# Side-chain swaps in a minibinder against aspartyl-tRNA amidotransferase

The target is aspartyl-tRNA amidotransferase from Eubacteriales.

Target sequence: MSLKEKFLSDMKEAMKEKNVLRKNTIQLVRAAVLQKEKDTLQEVSDEQILDILVQEVKKRKDALIDFKKAERQDLIEETEAELAVLSTYMPQQFSEEDLLKIIQKIIGEVGATSMKDMGKVMTLLTPQVKGRADSSQVSRIVKECLTKQ

Starting binder sequence: GDEDEDEDEEEDREFLLRQIDRIFARELARVAEKLEGASPRERERVILALKRIKERFKERVRRGGAFDNPEEFIELVERLAREEMEARIAAV

Structure prediction before any mutation:
């Protein structure tokens, strides 16, 4: 079952359960997918849908920063509930320990020894951790690995 | 039947109204930060102007404004709210 098919099925389920927040959150993702298909005149792949999901998560995490500064607990809770819905479609997140193992493996495979190799490492690493790790955390760990030599 | 359809439409309308509230709450928080050094009257004037703009968007939704693509509408409101906030801060 494709992610597009899963979104439609889950939205219908949320409607039957009268889970308004879940239904609306899924519908916004579906709308973004349909807009992408209109803009490109091509059906989107599950990989492209993952990119859309990553962006939808980022929008809400950024909004949370502002809502927390404003101490708007009602908006914080609503946004966190939306993030919980989106997370069910995201691959399982890497722990820091697992991420370090992946990074060390790639560094070894390409023979990376210094910050000059940062770009080479990131090119191979990014597809493997896409949607499963925070990009600033990834960059920090790679930098640490490359500079301790 | 018809009653179920009315509830679904009302739920969709309330969702969009809530999203407008969330968008402007974010921009109003930024006004408080960016105008920290301005006089209370200048800050209040900007805040009230943004609240008036927010209510105009909400009234459009209540009158059955276009719902063809809620993500696209929400992005439009986000962009216009940010632009208006920035213009009003710059005028202070």
């Amino acid at each position: 079952m494709s992610l597009k098919e899963k979104f439609l099925s889950d939205m219908k389920e949320a409607m039957k359960e009268k889970n308004v927040l879940r239904k609306n959150t899924i519908q916004l993702v579906r709308a973004a997918v349909l807009q992408k298909e209109k803009d490109t005149l091509q059906e989107v792949s599950d990989e492209q849908i993952l990119d859309i999901l990553v962006q939808e998560v980022k929008k809400r995490k950024d909004a949370l920063i502002d809502f927390k500064k404003a101490e708007r607990q009602d908006l914080i809770e609503e946004t966190e509930a939306e993030l919980a819905v989106l997370s069910t479609y995201m691959p399982q997140q890497f722990s820091e320990e697992d991420l370090l193992k992946i990074i060390q493996k790639i560094i070894g495979e390409v023979g990376a020894t210094s910050m000059k190799d940062m770009g080479k490492v990131m090119t191979l690493l990014t597809p493997q951790v896409k949607g499963r790790a925070d990009s600033s955390q990834v960059s920090r760990i790679v930098k640490e690995c490359l500079t301790k030599q | 039947g018809d009653e179920d359809e009315d509830e679904d439409e009302e739920e969709d309308r309330e969702f969009l109204l809530r999203q407008i509230d969330r968008i402007f709450a974010r921009e109003l928080a930024r006004v408080a930060e960016k105008l920290e050094g301005a006089s209370p009257r200048e800050r209040e004037r900007v805040i009230l102007a943004l609240k008036r703009i927010k209510e105009r968007f909400k009234e459009r939704v209540r009158r059955g404004g276009a719902f063809d693509n809620p993500e696209e509408f929400i992005e439009l409101v986000e962009r216009l709210a940010r632009e208006e906030m920035e213009a009003r801060i710059a005028a202070v």

All structures here are computed, so read every effect on binding as a prediction rather than a measurement.

## Ile74Phe

Swapping Ile74 for Phe in the binder's third helix leaves predicted affinity about the same. Ile74 only grazes target Leu28, while the larger ring rests against it. That extra hydrophobic contact brings no clear benefit, so the starting design remains the parent sequence.

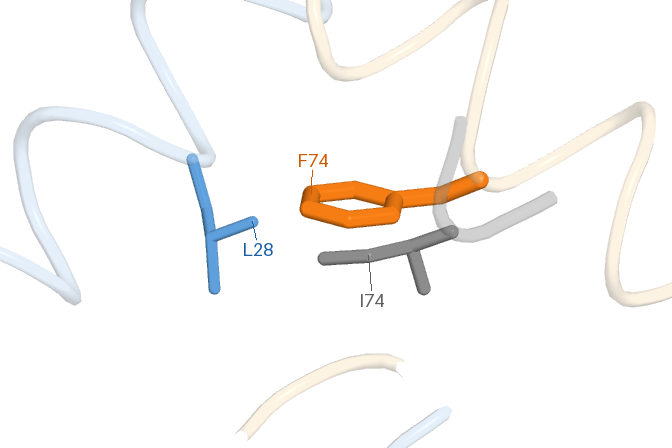
Ile74Phe beside target Leu28, with the old side chain in gray, the new one in orange and the target residue in blue. The close-ups each come from a single predicted structure, whose polar contacts are dashed; the text follows the consensus of the predictions, so the two can differ.

## Asp21Glu and Glu71Arg

Together, Asp21Glu in helix 1 and Glu71Arg in helix 3 are predicted to boost binding. Asp21 has no steady partner, but Glu, one methylene longer, reaches a salt bridge with target Arg72. Binder Arg22 and Ala25 also settle against target Phe67, though Arg22 stops packing against target Glu78.

At position 71, the charge reversal is a trade. Glu pairs with target Lys59 while sitting near the like-charged Glu56; Arg does the opposite, and touches target Ala31 as well as Ala32. Neither swap can be credited alone, and both enter the parent sequence.

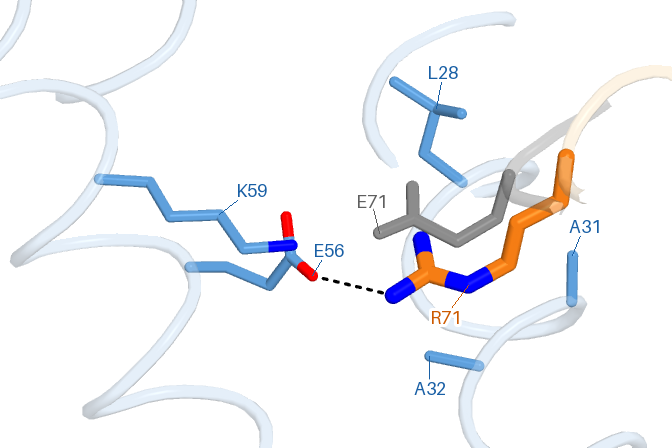
Glu71Arg among target Leu28, Ala31, Ala32, Glu56 and Lys59.

## Asp12His and Arg26Lys

With Asp12His and Arg26Lys, both in helix 1, predicted affinity decreases. His12 gives up the salt bridge from Asp12 to target Lys23. Lys26 still lies across target Ala63, Asp66 and Phe67, but lacks the arginine's bridge to Asp66 despite having the same charge. Either missing ion pair could explain the loss, and the parent sequence stays.

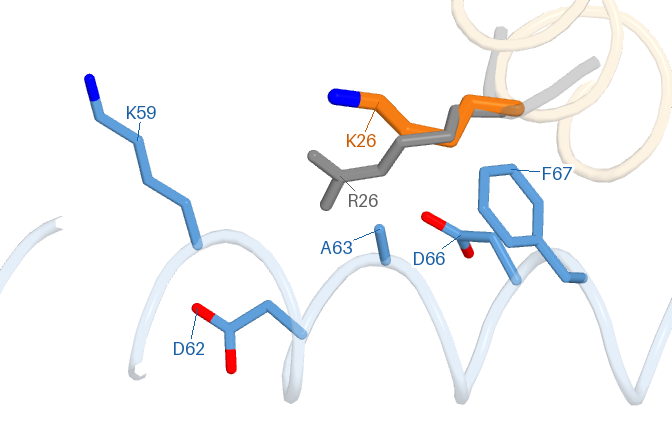
Arg26Lys with target Ala63, Asp66, Phe67 and their neighbors.

## Arg22Gly and Arg71Lys

Combining Arg22Gly with Arg71Lys gives a large predicted loss, and the variant has no reliably modeled binding position. In the parent sequence, Arg22 of helix 1 leans on target Phe67 and Leu75, hydrogen-bonds to Thr79 and pairs with Glu82. Glycine can do none of this and tends to destabilize helices. It is a likelier culprit than the conservative swap at 71, though the two are not separated here.

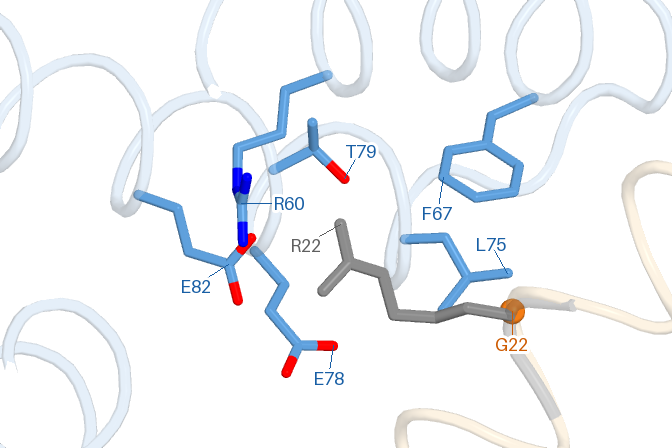
Arg22Gly, laid onto the parent sequence's pose, near target Phe67, Leu75, Thr79 and Glu82.

## Arg26Lys and Arg30Thr

Arg26Lys plus Arg30Thr is predicted to diminish binding sharply. These arginines sit a turn apart on helix 1, and both form salt bridges with target Asp66. No trustworthy complex emerges for the variant, so the explanation is an inference: replacing both may leave that aspartate without a partner.

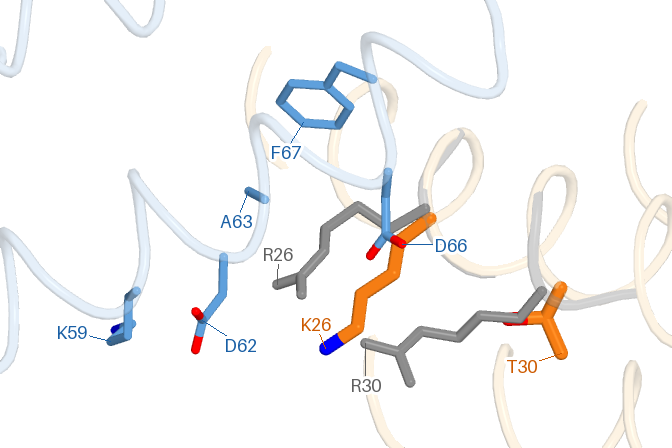
Arg26Lys and Arg30Thr near target Asp62, Ala63, Asp66 and Phe67.

## Gln19Lys

Gln19Lys, a single swap in helix 1, brings a large predicted loss. Gln19 merely brushes target Glu82, and the lysine variant cannot be placed with confidence. A new positive charge near target Arg60 might be unwelcome, but the contacts do not explain an effect this big.

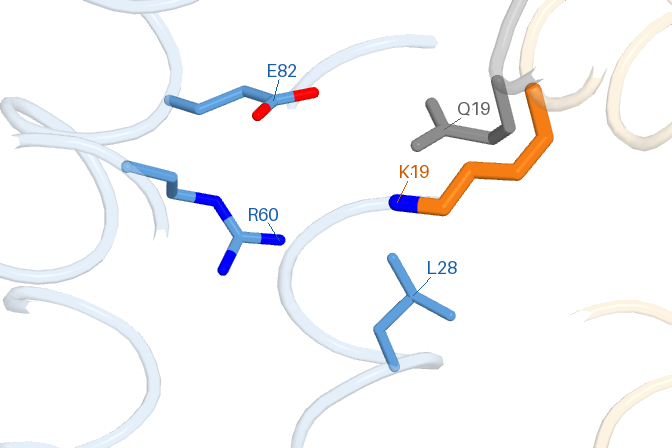
Gln19Lys with target Leu28, Arg60 and Glu82.

## Phe15Trp and Gln19Arg

Predicted affinity decreases when Phe15Trp and Gln19Arg go into helix 1. Trp15 covers the same target residues as Phe, Asn24 and Leu28, so its bulk finds no new partner. Arg19 gains a salt bridge to target Glu82 but also approaches the positive Arg60. Both variants with a cation at 19 fare poorly, which suggests repulsion, although the tryptophan may share the blame here. Neither swap is kept.

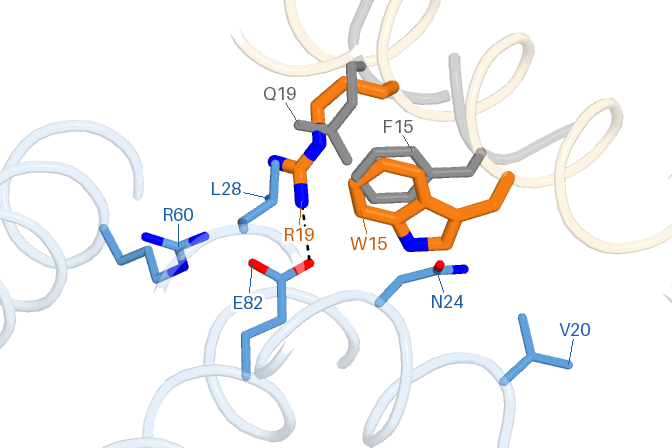
Phe15Trp and Gln19Arg with target Val20, Asn24, Leu28, Arg60 and Glu82.

## Pro70Lys and Arg71Leu

Pro70Lys and Arg71Leu, at the start of helix 3, produce a predicted gain. Pro70 makes no lasting contact, whereas Lys70 hydrogen-bonds to target Gln27. Leu71 stays against target Ala31 and sheds both the bridge to Glu56 and the closeness to Lys59.

With an acid and a base both nearby, either charge at 71 meets some repulsion, so a neutral side chain may suit the spot better. The gain belongs to the pair, and both swaps join the parent sequence.

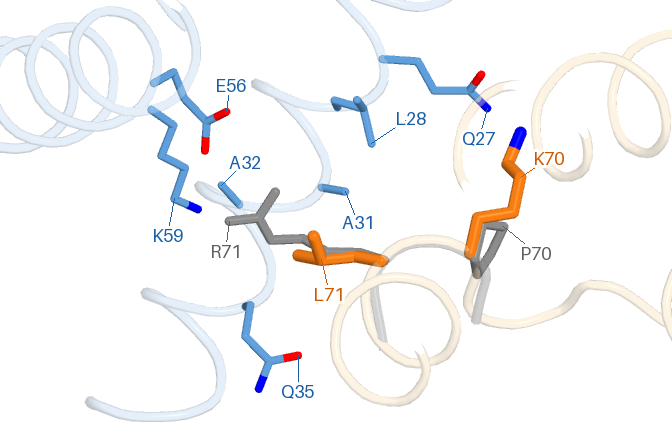
Pro70Lys and Arg71Leu with target Gln27, Ala31, Ala32, Glu56 and Lys59.

## Arg22Met

On its own, Arg22Met makes predicted affinity decrease steeply, leaving no dependable model of the complex. In the parent sequence, Arg22 rests on target Phe67 and Leu75 while bridging to Glu78 and Glu82. Methionine offers a long, flexible chain but no charge, so those bridges seem to matter even with target Arg60 close by.

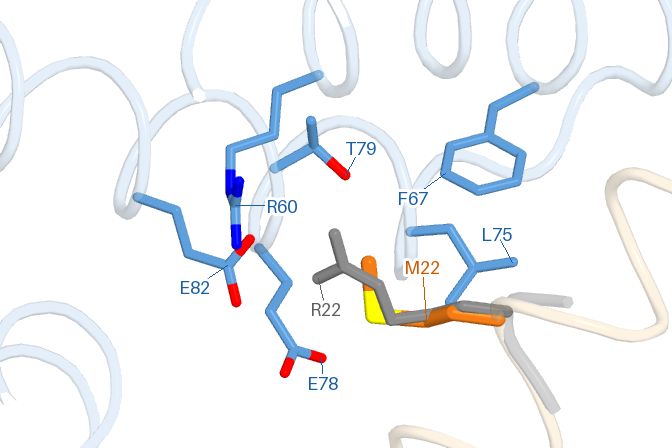
Arg22Met among target Arg60, Phe67, Leu75, Glu78 and Glu82.

## Phe15Ile and Leu71Asn

The variant carrying Phe15Ile and Leu71Asn is predicted to bind about as well as the parent sequence, which is retained. Ile15 keeps the contacts with target Asn24 and Leu28 and adds Gln27, while Asn71 touches Ala32 as well as Ala31.

Elsewhere, binder Gln19 meets target Leu28 and binder Asn69 hydrogen-bonds to the backbone of target Ala31, but Lys70 loses its bond to target Gln27. These shifts may cancel out. Apparently 15 need not be aromatic, nor 71 hydrophobic.

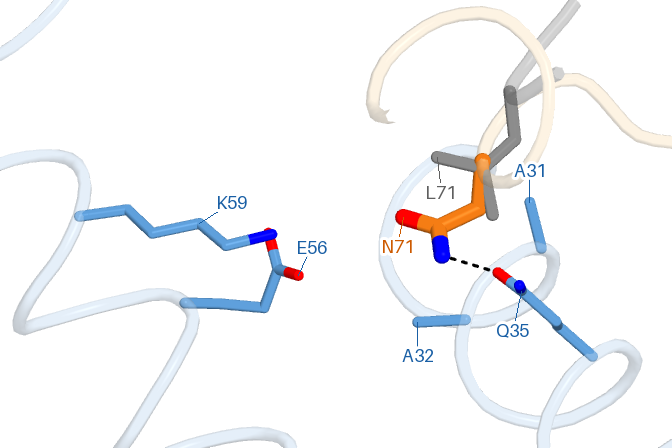
Leu71Asn near target Ala31, Ala32, Gln35, Glu56 and Lys59.

## Ala25Val

Predicted affinity increases with Ala25Val in helix 1. Alanine reaches only target Phe67, while valine's two extra methyl groups extend the contact to Arg72 and Leu75. A compact branched side chain probably fills the space between the ring, the leucine and the arginine's aliphatic stem more completely. This swap earns the credit alone and becomes part of the parent sequence.

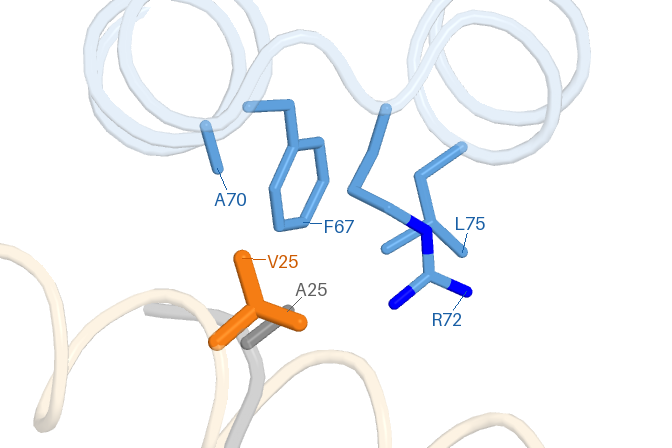
Ala25Val with target Phe67, Ala70, Arg72 and Leu75.

## Arg22Met and Arg30Lys

Pairing Arg22Met with Arg30Lys is predicted to diminish binding. Met22 lies against target Phe67, Leu75 and Glu78, but the salt bridges to Glu78 and Glu82 are gone, and Lys30 does not hold on to Asp66.

Binder Ala29 picks up contact with target Asp66, while Val25, Arg26 and Leu71 lose packing against target Arg72, Asp66 and Ala32, respectively. Nonpolar contact again looks like a poor substitute for the ion pairs at 22.

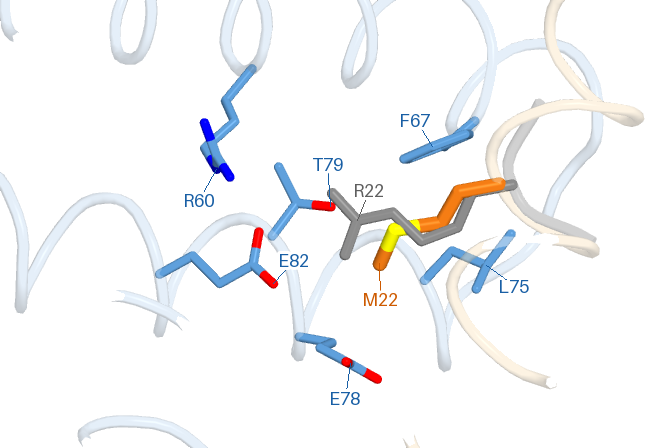
Arg22Met beside target Phe67, Leu75, Glu78 and Glu82.

## Arg30Thr and Lys70Met

Arg30Thr with Lys70Met leaves predicted binding essentially unchanged, and neither is carried forward. Thr30 drops the bridge to target Asp66, which binder Ala29 now touches, and Met70 only skims target Gln27 where lysine made a hydrogen bond.

Both polar contacts therefore look dispensable here. That casts suspicion on Arg26Lys, or on losing both arginines at once, in the earlier Arg30Thr variant, although the parent sequence has changed since.

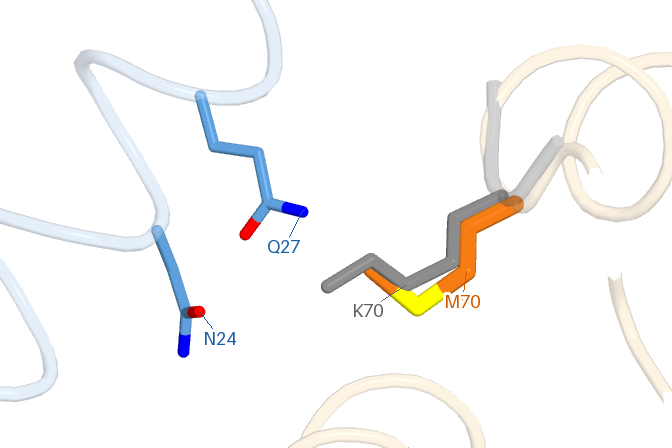
Lys70Met near target Asn24 and Gln27.

## Lys70Leu

Predicted affinity holds steady with Lys70Leu, so the parent sequence stands. Leucine cannot make the side-chain hydrogen bond to target Gln27 and hardly reaches that residue. Since losing the bond seems to cost little, the earlier gain from Pro70Lys and Arg71Leu may owe more to removing the proline or the charge at 71.

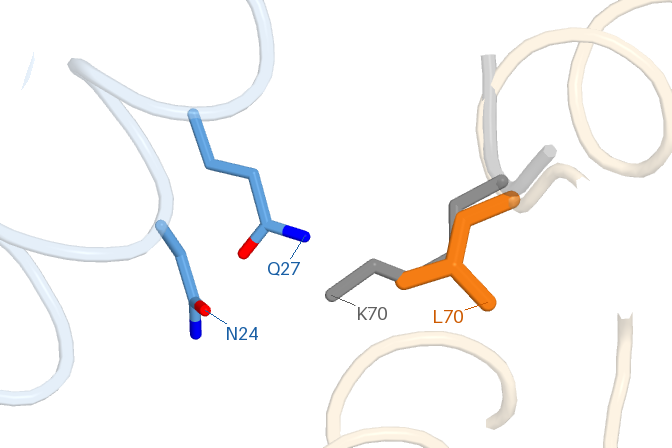
Lys70Leu beside target Asn24 and Gln27.

## Val25Tyr and Lys70Ser

A large predicted loss follows from Val25Tyr and Lys70Ser, with no convincing bound arrangement. Val25 nestles among target Phe67, Arg72 and Leu75, where a tyrosine ring may simply not fit. Other variants give up the bond from Lys70 to target Gln27 without harm, so crowding at 25 is the likelier cause, though serine could contribute.

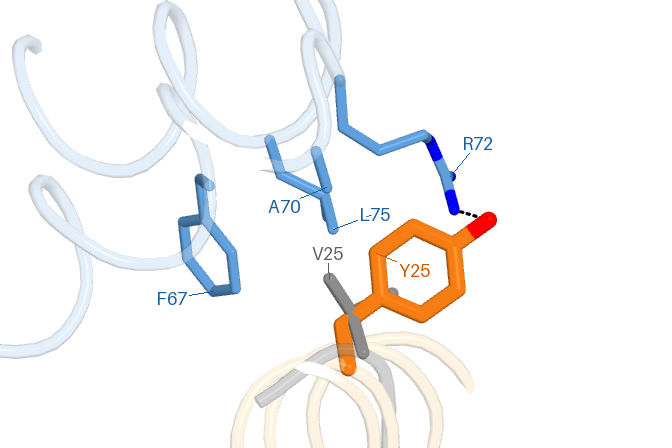
Val25Tyr with target Phe67, Ala70, Arg72 and Leu75.

## Arg22Met and Ile74Trp

Arg22Met alongside Ile74Trp is predicted to diminish binding greatly. Met22 again touches target Phe67, Leu75 and Glu78 without the arginine's salt bridges. Trp74 makes fuller contact with target Leu28 than Ile does, and binder Ala29 meets target Asp66, but Lys70 and Leu71 let go of target Gln27 and Ala32.

Binder Arg18 is also no longer close to the like-charged target Arg72, yet that is no rescue. Every Met22 variant fares worse, and the bulky indole may additionally disturb helix 3.

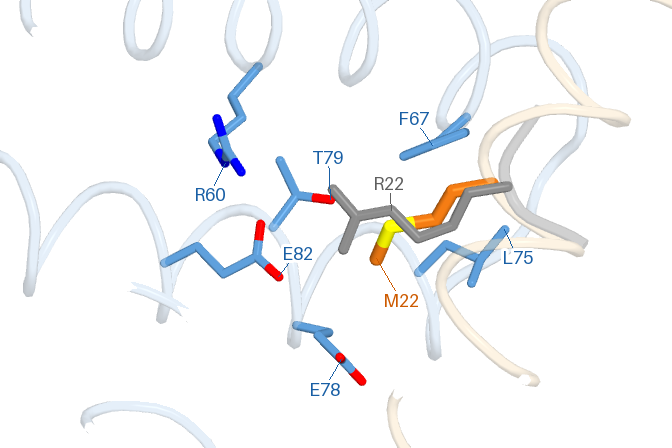
Arg22Met with target Arg60, Phe67, Leu75, Glu78, Thr79 and Glu82.

## Glu21Leu and Ile74Thr

With Glu21Leu and Ile74Thr, predicted affinity decreases sharply and the binder's placement becomes uncertain. Leucine cannot replace the salt bridge from Glu21 to target Arg72, which is a plausible cause. Ile74 has only marginal contact with target Leu28, but a polar threonine there might unsettle the binder's own fold. Both swaps are discarded.

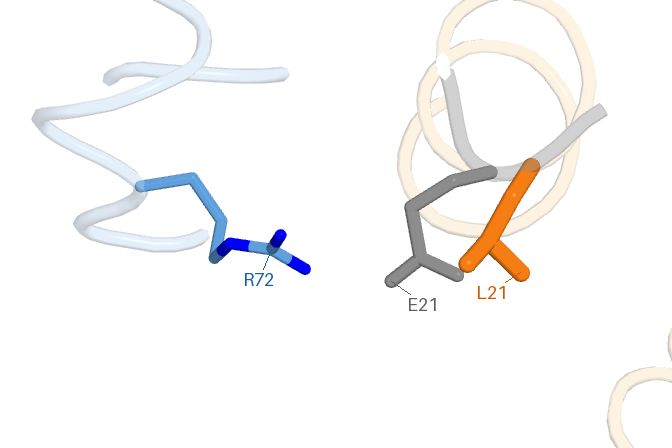
Glu21Leu, laid onto the parent sequence's pose, beside target Arg72.

## The final design and what the target wants

The best design carries Asp21Glu, Ala25Val, Pro70Lys and Glu71Leu, the last by way of arginine. It shows a large predicted gain over the start, and its interface is modeled with confidence.

Final binder sequence: GDEDEDEDEEEDREFLLRQIERIFVRELARVAEKLEGASPRERERVILALKRIKERFKERVRRGGAFDNKLEFIELVERLAREEMEARIAAV

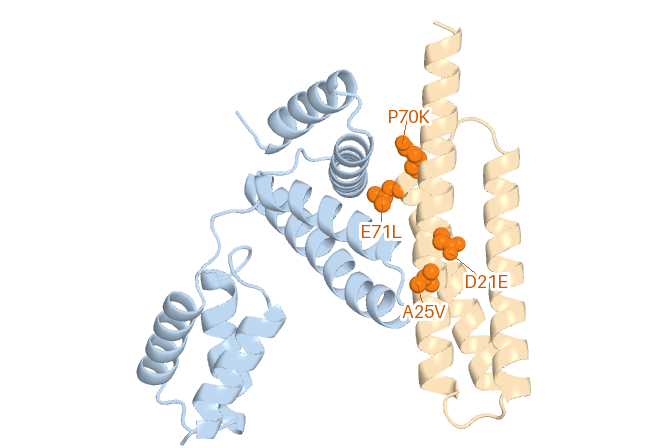
The whole final complex, with the target in pale blue, the binder in pale orange and side chains that differ from the start as orange spheres.

The predictions favor an interface carried by helix 1, with salt bridges surrounding the target's hydrophobic Phe67 and Leu75. They prefer Arg at 22 to combine packing with bridges to target Glu78 and Glu82, and a compact hydrophobe such as Val at 25. Paired swaps also point to Glu at 21 for target Arg72 and Arg at 26 for target Asp66.

Further out, binder Glu11 pairs with target Lys23, Arg18 with target Asp74 and Glu78, and Glu33 with target Lys69, though no variant tests these. Position 15 appears to accept Phe or Ile against target Asn24 and Leu28, and 71 seems best uncharged beside target Ala31 and Ala32. Position 70 is fairly permissive, as 30 appears to be while Arg26 remains.

The predictions argue against removing the charge at 22 or adding a positive one at 19. Less directly, they also disfavor Lys at 26, a large ring at 25 and loss of the acid at 21, and they show no reward for extra bulk at 15 or 74.